Biochemist: The residue that catches my eye is a phenylalanine on one of the target's helices, with several binder side chains gathered around it. The target is a transcription elongation factor from an unclassified Imperialibacter, possibly just one domain of it.

Target sequence: MEDAWFTAKYKKVRGMKKKELKSRMFEECINKHQAVVNDFSKRIWELGQDTADRGADQNSLSKTAFGEQVMSELNSINKQLQFANDEIDLLYKMQNQNGHLSEHEQAELGAAVATDRGTFFVSASIEQFSVNGQVFVGLSINSPLFQAMKGRKTGDEFVFNGTTYHIKDIF

Starting design, a 69-residue minibinder: DRLRRRARRRAPFLDPEQAEAVERLVRLVEQAERLARRPGPPRGERRRYRRVAAYLALIAYRLAGLRPP

Modelled complex:
């Protein structure tokens, strides 16, 4: 009747608002992660220059045991940067696939998991972000915290490091 | 130490390889700071160690998903 009509219209409007929120979440998450990746690239370059001691003699930092450790770690840092770029590319693909990205029923990649202890966006863990004043903490699918919540649904609980989390919503 | 404590709090949110890279960076920061405080080296060399420590710390903060102080 009229109540059923109004309820159906309300649900449709709410569904559109969640889809718009999700679109903004992907956009802001991607922007934040790209900014961090660009900063990584700059810092890695600066570190390499300082370790190489440009313009100095052959006794630069690069010839010390410490300098060798730094140069070795630079390669590892570059791999982390490439992994972060791959995650950004994956987020772009998910944003473009439409439909299912805004309606997750369980804790999985691309889901926002709202709990009584924070809202987690299962994506990448480089930096948190905000949409419409709501803060989301980025969470890697390989992280210990995600492994504890993986596959859980709205209303479920999970325990991590002695703390109980209540899942309030997943979208 | 502040960086080490903050990095440990972030580890549950990170990929394990990412968390290990952060730990290695924290150790390198601490090593660079120790080298910068050693007596004997020229003043320019000590300044270089301090600068490298600062860059490593910024990278560690960013890799851990933290804002530098």

Structural biologist: That is the target's F66, which lies against the binder's second and third helices, while the first helix reaches a separate patch around the target's L139 and L145. All structures and changes in binding here come from computation, with no measurement to confirm them.

Biochemist: Round 1 puts A32V/Y49F into the binder's second and third helices. What happens?

Structural biologist: Predicted affinity falls. V32 rests on the target's F66 as alanine does, but where Y49 lies against the target's L61 and F66, F49 only grazes L61. The binder's V52 also leaves F66, so this hydrophobic cluster may be loosened. The starting design stays.

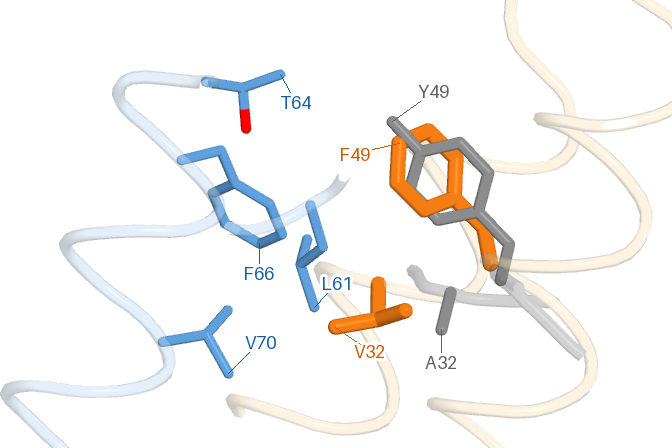
A32V/Y49F near the target's L61 and F66, with old side chains gray, new ones orange and target residues blue. Dashes in these pictures mark polar contacts in a single prediction; only those that persist from model to model count as bonds in the text.

Biochemist: Round 2 is L14K/R62T, in the first loop and third helix.

Structural biologist: The binder is far less likely to bind, by the model, and cannot be placed reliably. L14 makes little contact, whereas R62 forms salt bridges with the target's D39 and E127 and lies on F40. Without a dependable structure, I cannot assign the loss to either.

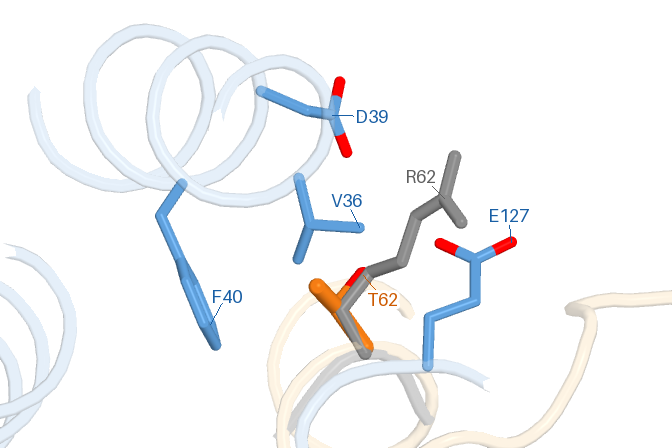
R62T laid onto the earlier pose, near the target's D39, F40 and E127.

Biochemist: What about P16L/R24I/L25M/L58I in round 3?

Structural biologist: Predicted affinity drops sharply, with no trustworthy pose. In the second helix, P16 normally touches the target's N142, R24 bonds with E73 and S76, and L25 rests on E73 and I77; L58, in the third, meets R43. Isoleucine cannot make R24's polar bonds, which is one possible cause among several.

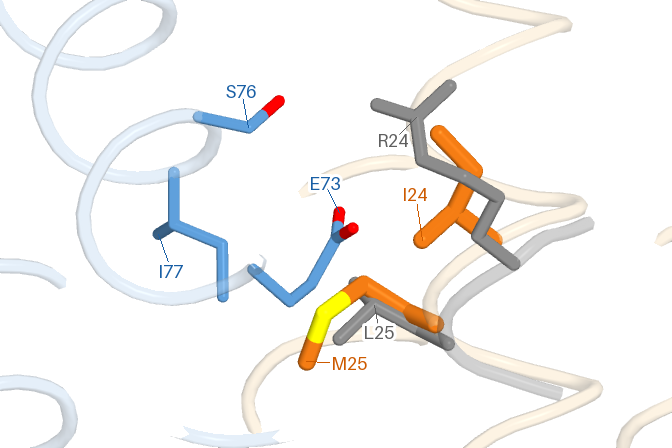
R24I and L25M laid onto the earlier pose, beside the target's E73, S76 and I77.

Biochemist: Round 4 changes the third helix with Y55R/L58D.

Structural biologist: Predicted affinity rises. Y55 simply lies against the target's E46, L47 and D50, while R55 still covers L47 and forms salt bridges with both acids. D58 pairs with the target's R43, where leucine offers only nonpolar contact. Matching these charges plausibly helps, and this becomes the best design so far.

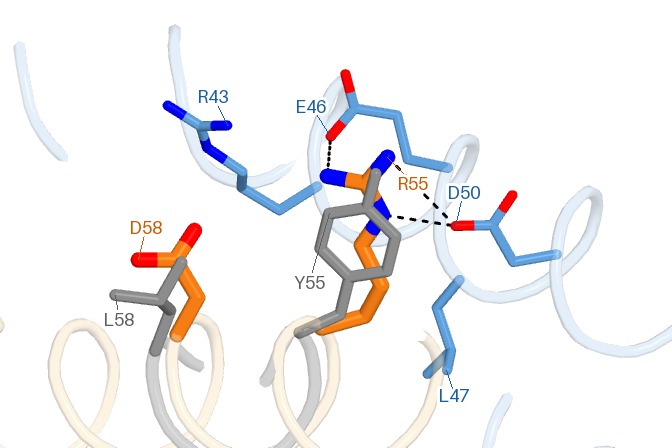
Y55R/L58D facing the target's R43, E46, L47 and D50.

Biochemist: And R55A/L66P, in round 5?

Structural biologist: The predicted affinity is about the same, so neither is kept. A55 retains contact with the target's L47 but loses the salt bridges, while P66, in the binder's tail, newly touches the target's Q128. Either R55's bridges matter less than they appear to, or the proline compensates.

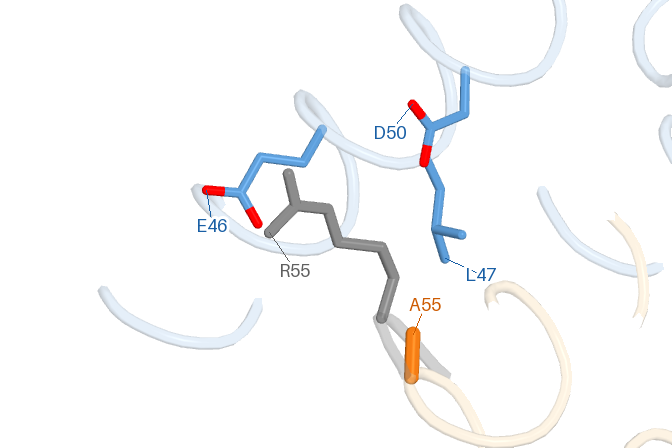
R55A beside the target's E46, L47 and D50.

Biochemist: Round 6 tries R10K/A32Y, in the first and second helices.

Structural biologist: By the model, binding becomes much less likely. K10 loses the hydrogen bond R10 makes to the backbone of the target's S125. Y32 still meets the target's F66, but the binder's nearby L28 comes away from Q69 and E73. The bulky ring may be propping the helix off the surface.

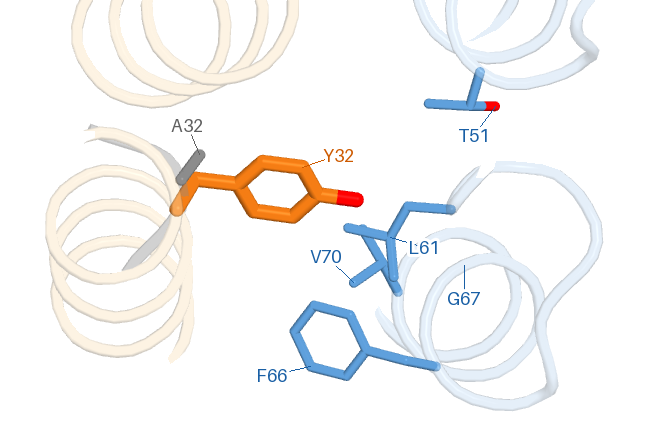
A32Y near the target's L61, F66 and V70.

Biochemist: Round 7 places V22P/R24P in the second helix.

Structural biologist: That brings a large fall in predicted affinity, and no reliable complex. V22 has no lasting target contact, but R24 bonds with the target's E73 and S76. Proline cannot replace those bonds and lacks the backbone NH a helix needs, so the helix itself may be disrupted.

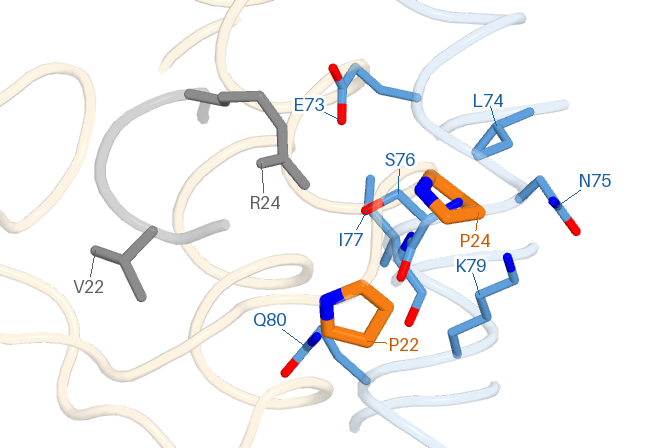
V22P/R24P laid onto the earlier pose, near the target's E73, S76 and I77.

Biochemist: How does round 8, F13P/D58E, fare?

Structural biologist: It is far less likely to bind, by the model, which finds no convincing pose. F13, ending the first helix, nestles among the target's F120, V137, L139 and L145 and shares a backbone hydrogen bond with S140. Proline probably spoils that fit. Glutamate at 58 keeps the charge that pairs with the target's R43, so it seems the milder change.

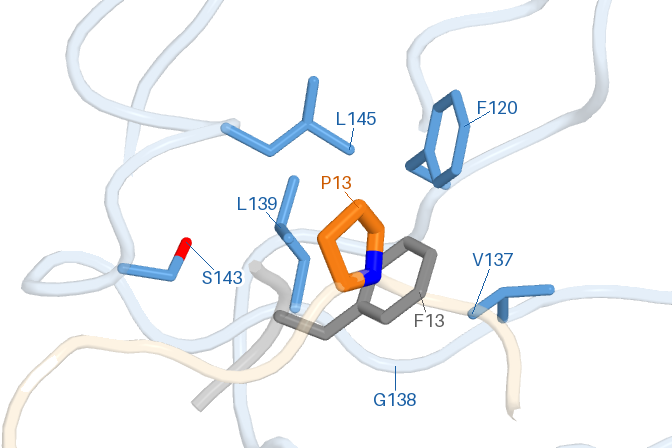
F13P laid onto the earlier pose, among the target's F120, V137, L139 and L145.

Biochemist: Round 9 is R48L/R62L, both in the third helix.

Structural biologist: Predicted affinity holds roughly level, and the pair is not kept. L48 still touches the target's L61 but gives up bonds to D57 and the N59 backbone. L62 trades the salt bridge to the target's D39 for contact with V36, D39 and F40, and removes a positive charge beside R43. Those gains and losses may cancel.

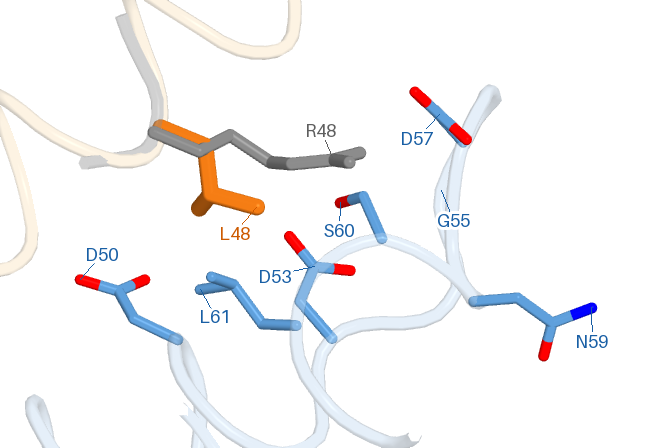
R48L near the target's D57, N59 and L61.

Biochemist: Round 10 has D15T in the first loop and L28T in the second helix.

Structural biologist: The model rates it less likely to bind. T15 loses aspartate's hydrogen bond to the target's N142 and its contact with F83. L28 spans the target's F66, Q69 and E73; the shorter T28 keeps F66 and hydrogen-bonds to Q69 but no longer reaches E73. Thinner packing there is a plausible cause.

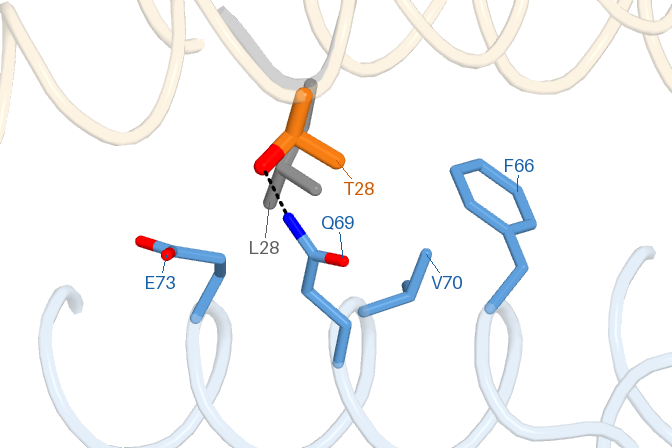
L28T against the target's F66, Q69 and E73.

Biochemist: What does Q18L/L25W do to the second helix in round 11?

Structural biologist: Predicted affinity hardly moves. Position 18 only skims the target with either residue. L25 touches the target's I77, and W25 extends to L47, E73 and L74 as well. There seems to be room for a large ring, but with no net benefit the round 4 design stays.

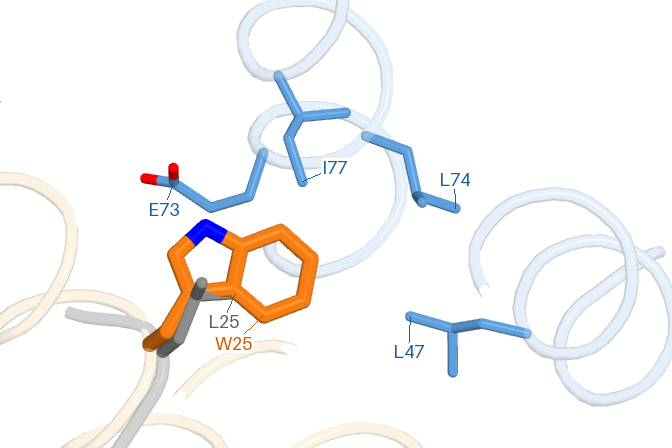
L25W among the target's L47, E73, L74 and I77.

Biochemist: Round 12 makes E17H/A32G in the same helix.

Structural biologist: This one is more likely to bind, by the model, and both substitutions carry forward. H17, like the glutamate, only brushes the target's Q80. G32 has less contact with the target's F66 than alanine, while the binder's V52 gains V70. A smaller residue may let the helices settle closer, though the contacts explain little.

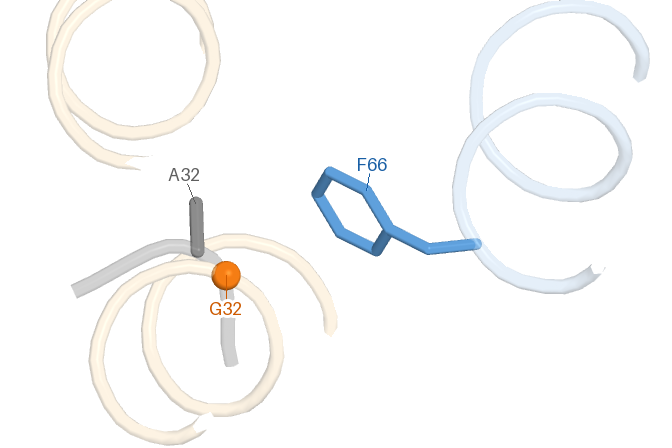
A32G beside the target's F66.

Biochemist: Round 13 combines R48L/R62N/L63I/L66M, along the third helix and tail.

Structural biologist: Predicted affinity goes up, making this the best design so far. L48 swaps arginine's polar bonds for packing on the target's S60 and L61. N62 hydrogen-bonds to the target's D39 and keeps F40, without putting a positive charge near R43. I63 touches the target's F40 and Q80 as leucine does, and M66 settles onto E127. Relieving repulsion while still bonding D39 may help, but the credit cannot be divided.

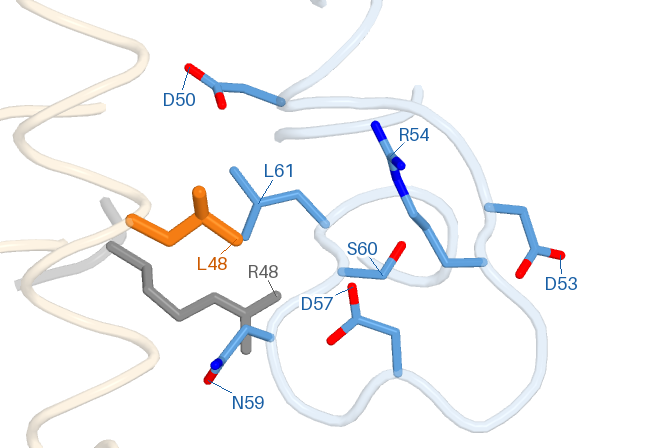
R48L near the target's D57, S60 and L61.

Biochemist: Round 14 is L14P/Q18N, around the start of the second helix.

Structural biologist: Predicted affinity falls steeply, and the binder's placement becomes uncertain. By now Q18 lies on the target's F83 and hydrogen-bonds to S125, which a shorter asparagine might not reach. L14 has little contact, but proline could distort the backbone next to the binder's F13.

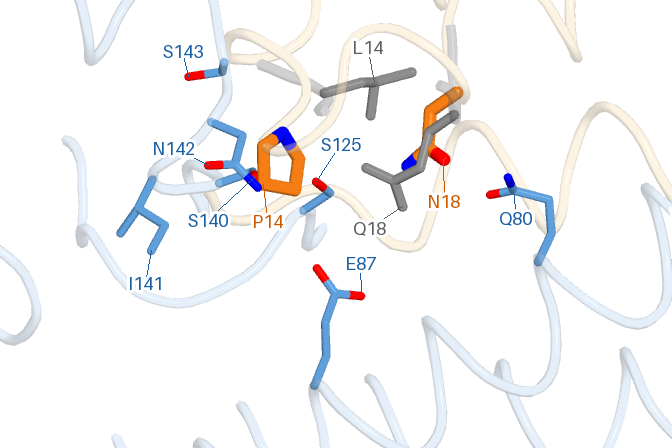
L14P/Q18N laid onto the earlier pose, near the target's S125, S140 and N142.

Biochemist: And R10Y/F13L/G32W/A64T, spread over all three helices in round 15?

Structural biologist: Binding is far less likely, by the model, with no credible pose. R10, G32 and A64 make only glancing contacts beforehand. Leucine may underfill F13's site around the target's F120 and L139, and tryptophan at 32 may crowd the target's F66. Both fit earlier rounds, but neither is isolated.

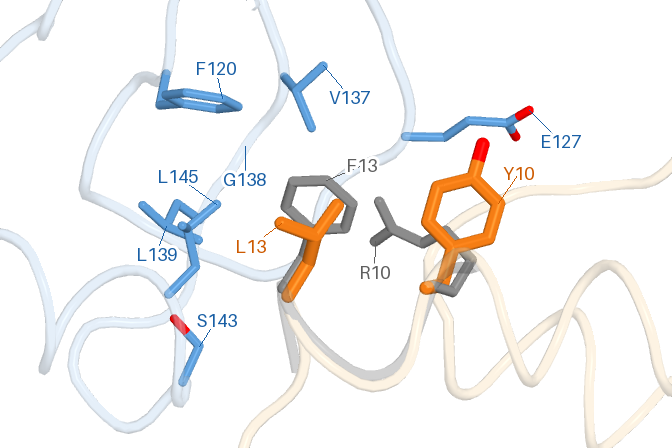
R10Y and F13L laid onto the earlier pose, near the target's F120, E127, V137 and L139.

Biochemist: Round 16 brings D15A/R50L, in the first loop and third helix.

Structural biologist: Predicted affinity rises, and both are kept. A15 gives up aspartate's hydrogen bond to the target's N142 and its contact with F83, while position 50 has no lasting target contact either way. The binder's H17 now hydrogen-bonds to the target's Q80 and lies on F83, so a small residue at 15 may make room for it.

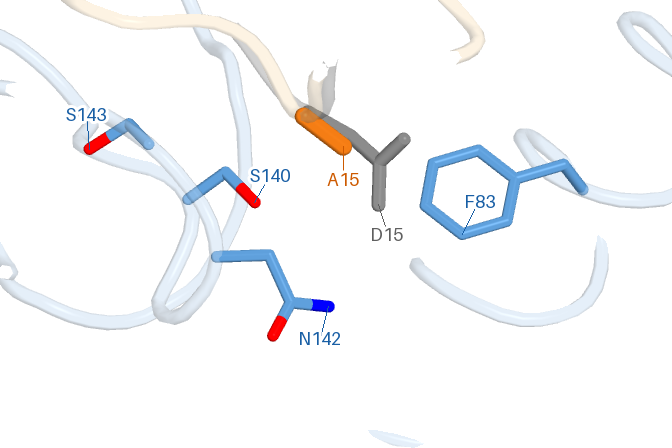
D15A near the target's F83, S140 and N142.

Biochemist: What comes of N62K/P68Q in round 17?

Structural biologist: The design is less likely to bind, by the model. K62 replaces asparagine's hydrogen bond to the target's D39 with a salt bridge, but brings positive charge back beside R43. In the tail, Q68 loses proline's contact with that same arginine. Either could outweigh the new bridge.

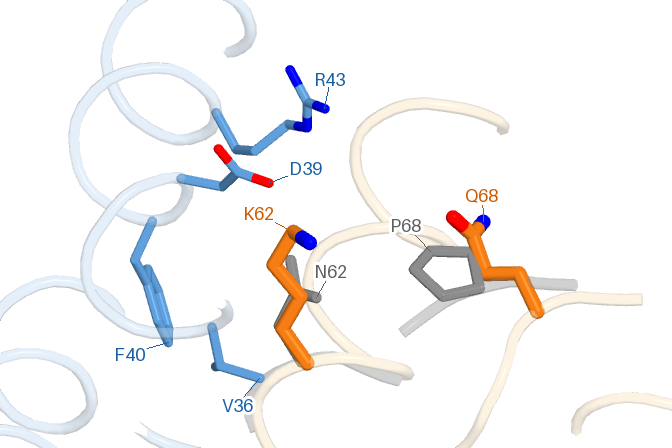
N62K/P68Q near the target's V36, D39, F40 and R43.

Biochemist: Round 18 is R51Q/D58N, in the third helix.

Structural biologist: Predicted affinity falls a long way. The neutral amides lose R51's salt bridge to the target's D50 and D58's to R43. The binder shifts, and even its distant F13 leaves the target's F120 and V137. These charge pairs probably help hold the helix in position.

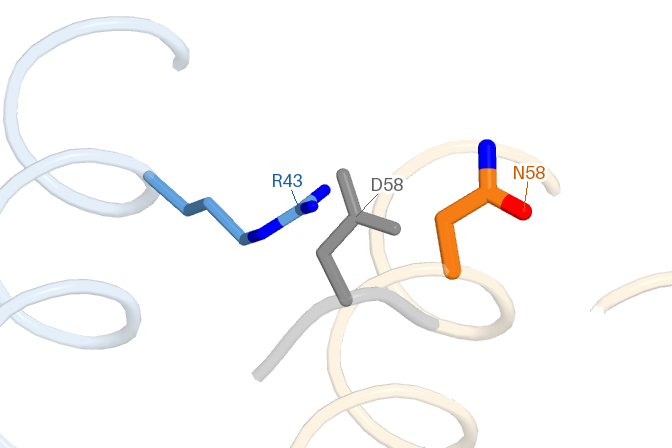
D58N beside the target's R43.

Biochemist: Round 19 tries R6H/I63V, in the first and third helices.

Structural biologist: The model makes this much less likely to bind. R6 just brushes the target's E127, and H6 has no lasting contact. Valine, one carbon smaller than I63, keeps the target's F40 but loses Q80. Such small contact changes do not readily explain so large a drop.

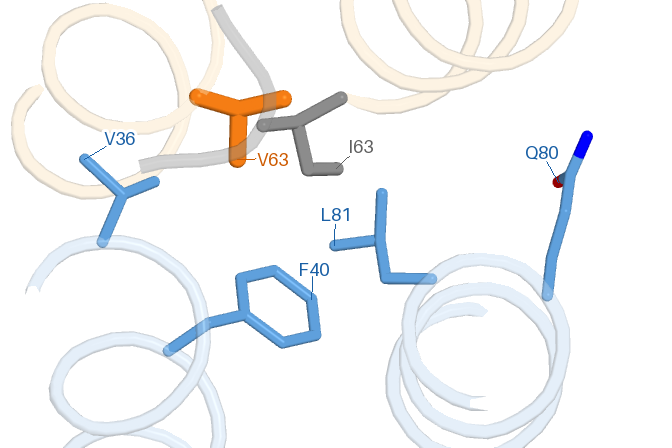
I63V near the target's F40 and Q80.

Biochemist: Which design comes out best overall?

Structural biologist: The one from round 16, carrying D15A/E17H/A32G/R48L/R50L/Y55R/L58D/R62N/L63I/L66M. Its predicted affinity is far above the starting design's, and its interface is modelled with confidence.

Final sequence: DRLRRRARRRAPFLAPHQAEAVERLVRLVEQGERLARRPGPPRGERRLYLRVAARLADIAYNIAGMRPP

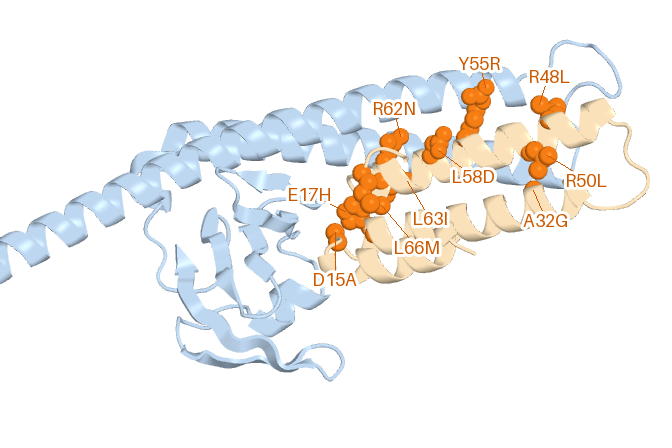
The final complex, with the target pale blue, the binder pale orange and side chains that differ from the start as orange spheres.

Biochemist: So what does this target want from a binder?

Structural biologist: Substitutions always come in groups here, so each preference is an inference. The predictions favor an aromatic F13 among the target's F120, V137, L139 and L145, with backbone hydrogen bonds from binder positions 12 and 13 alongside. Around the target's F66, they favor the binder's L28, L35, Y49 and V52, with a very small residue at 32. Between these patches, the binder's L56, I59 and I63 cover the target's F40, L47, V70 and I77.

They also favor matched charges: the binder's R24 with the target's E73, R51 with D50, and D58 with R43. The case for R55 is weaker. A neutral hydrogen-bonding residue suits binder position 62, a small one suits 15, and the binder's H17 and Q18 supply bonds to the target's Q80 and S125.

The predictions argue against bulk at binder position 32, prolines at 13 and 14 or within the second helix, smaller side chains at 13, 28 and 63, positive charge beside the target's R43, and neutralizing binder positions 51 and 58 together.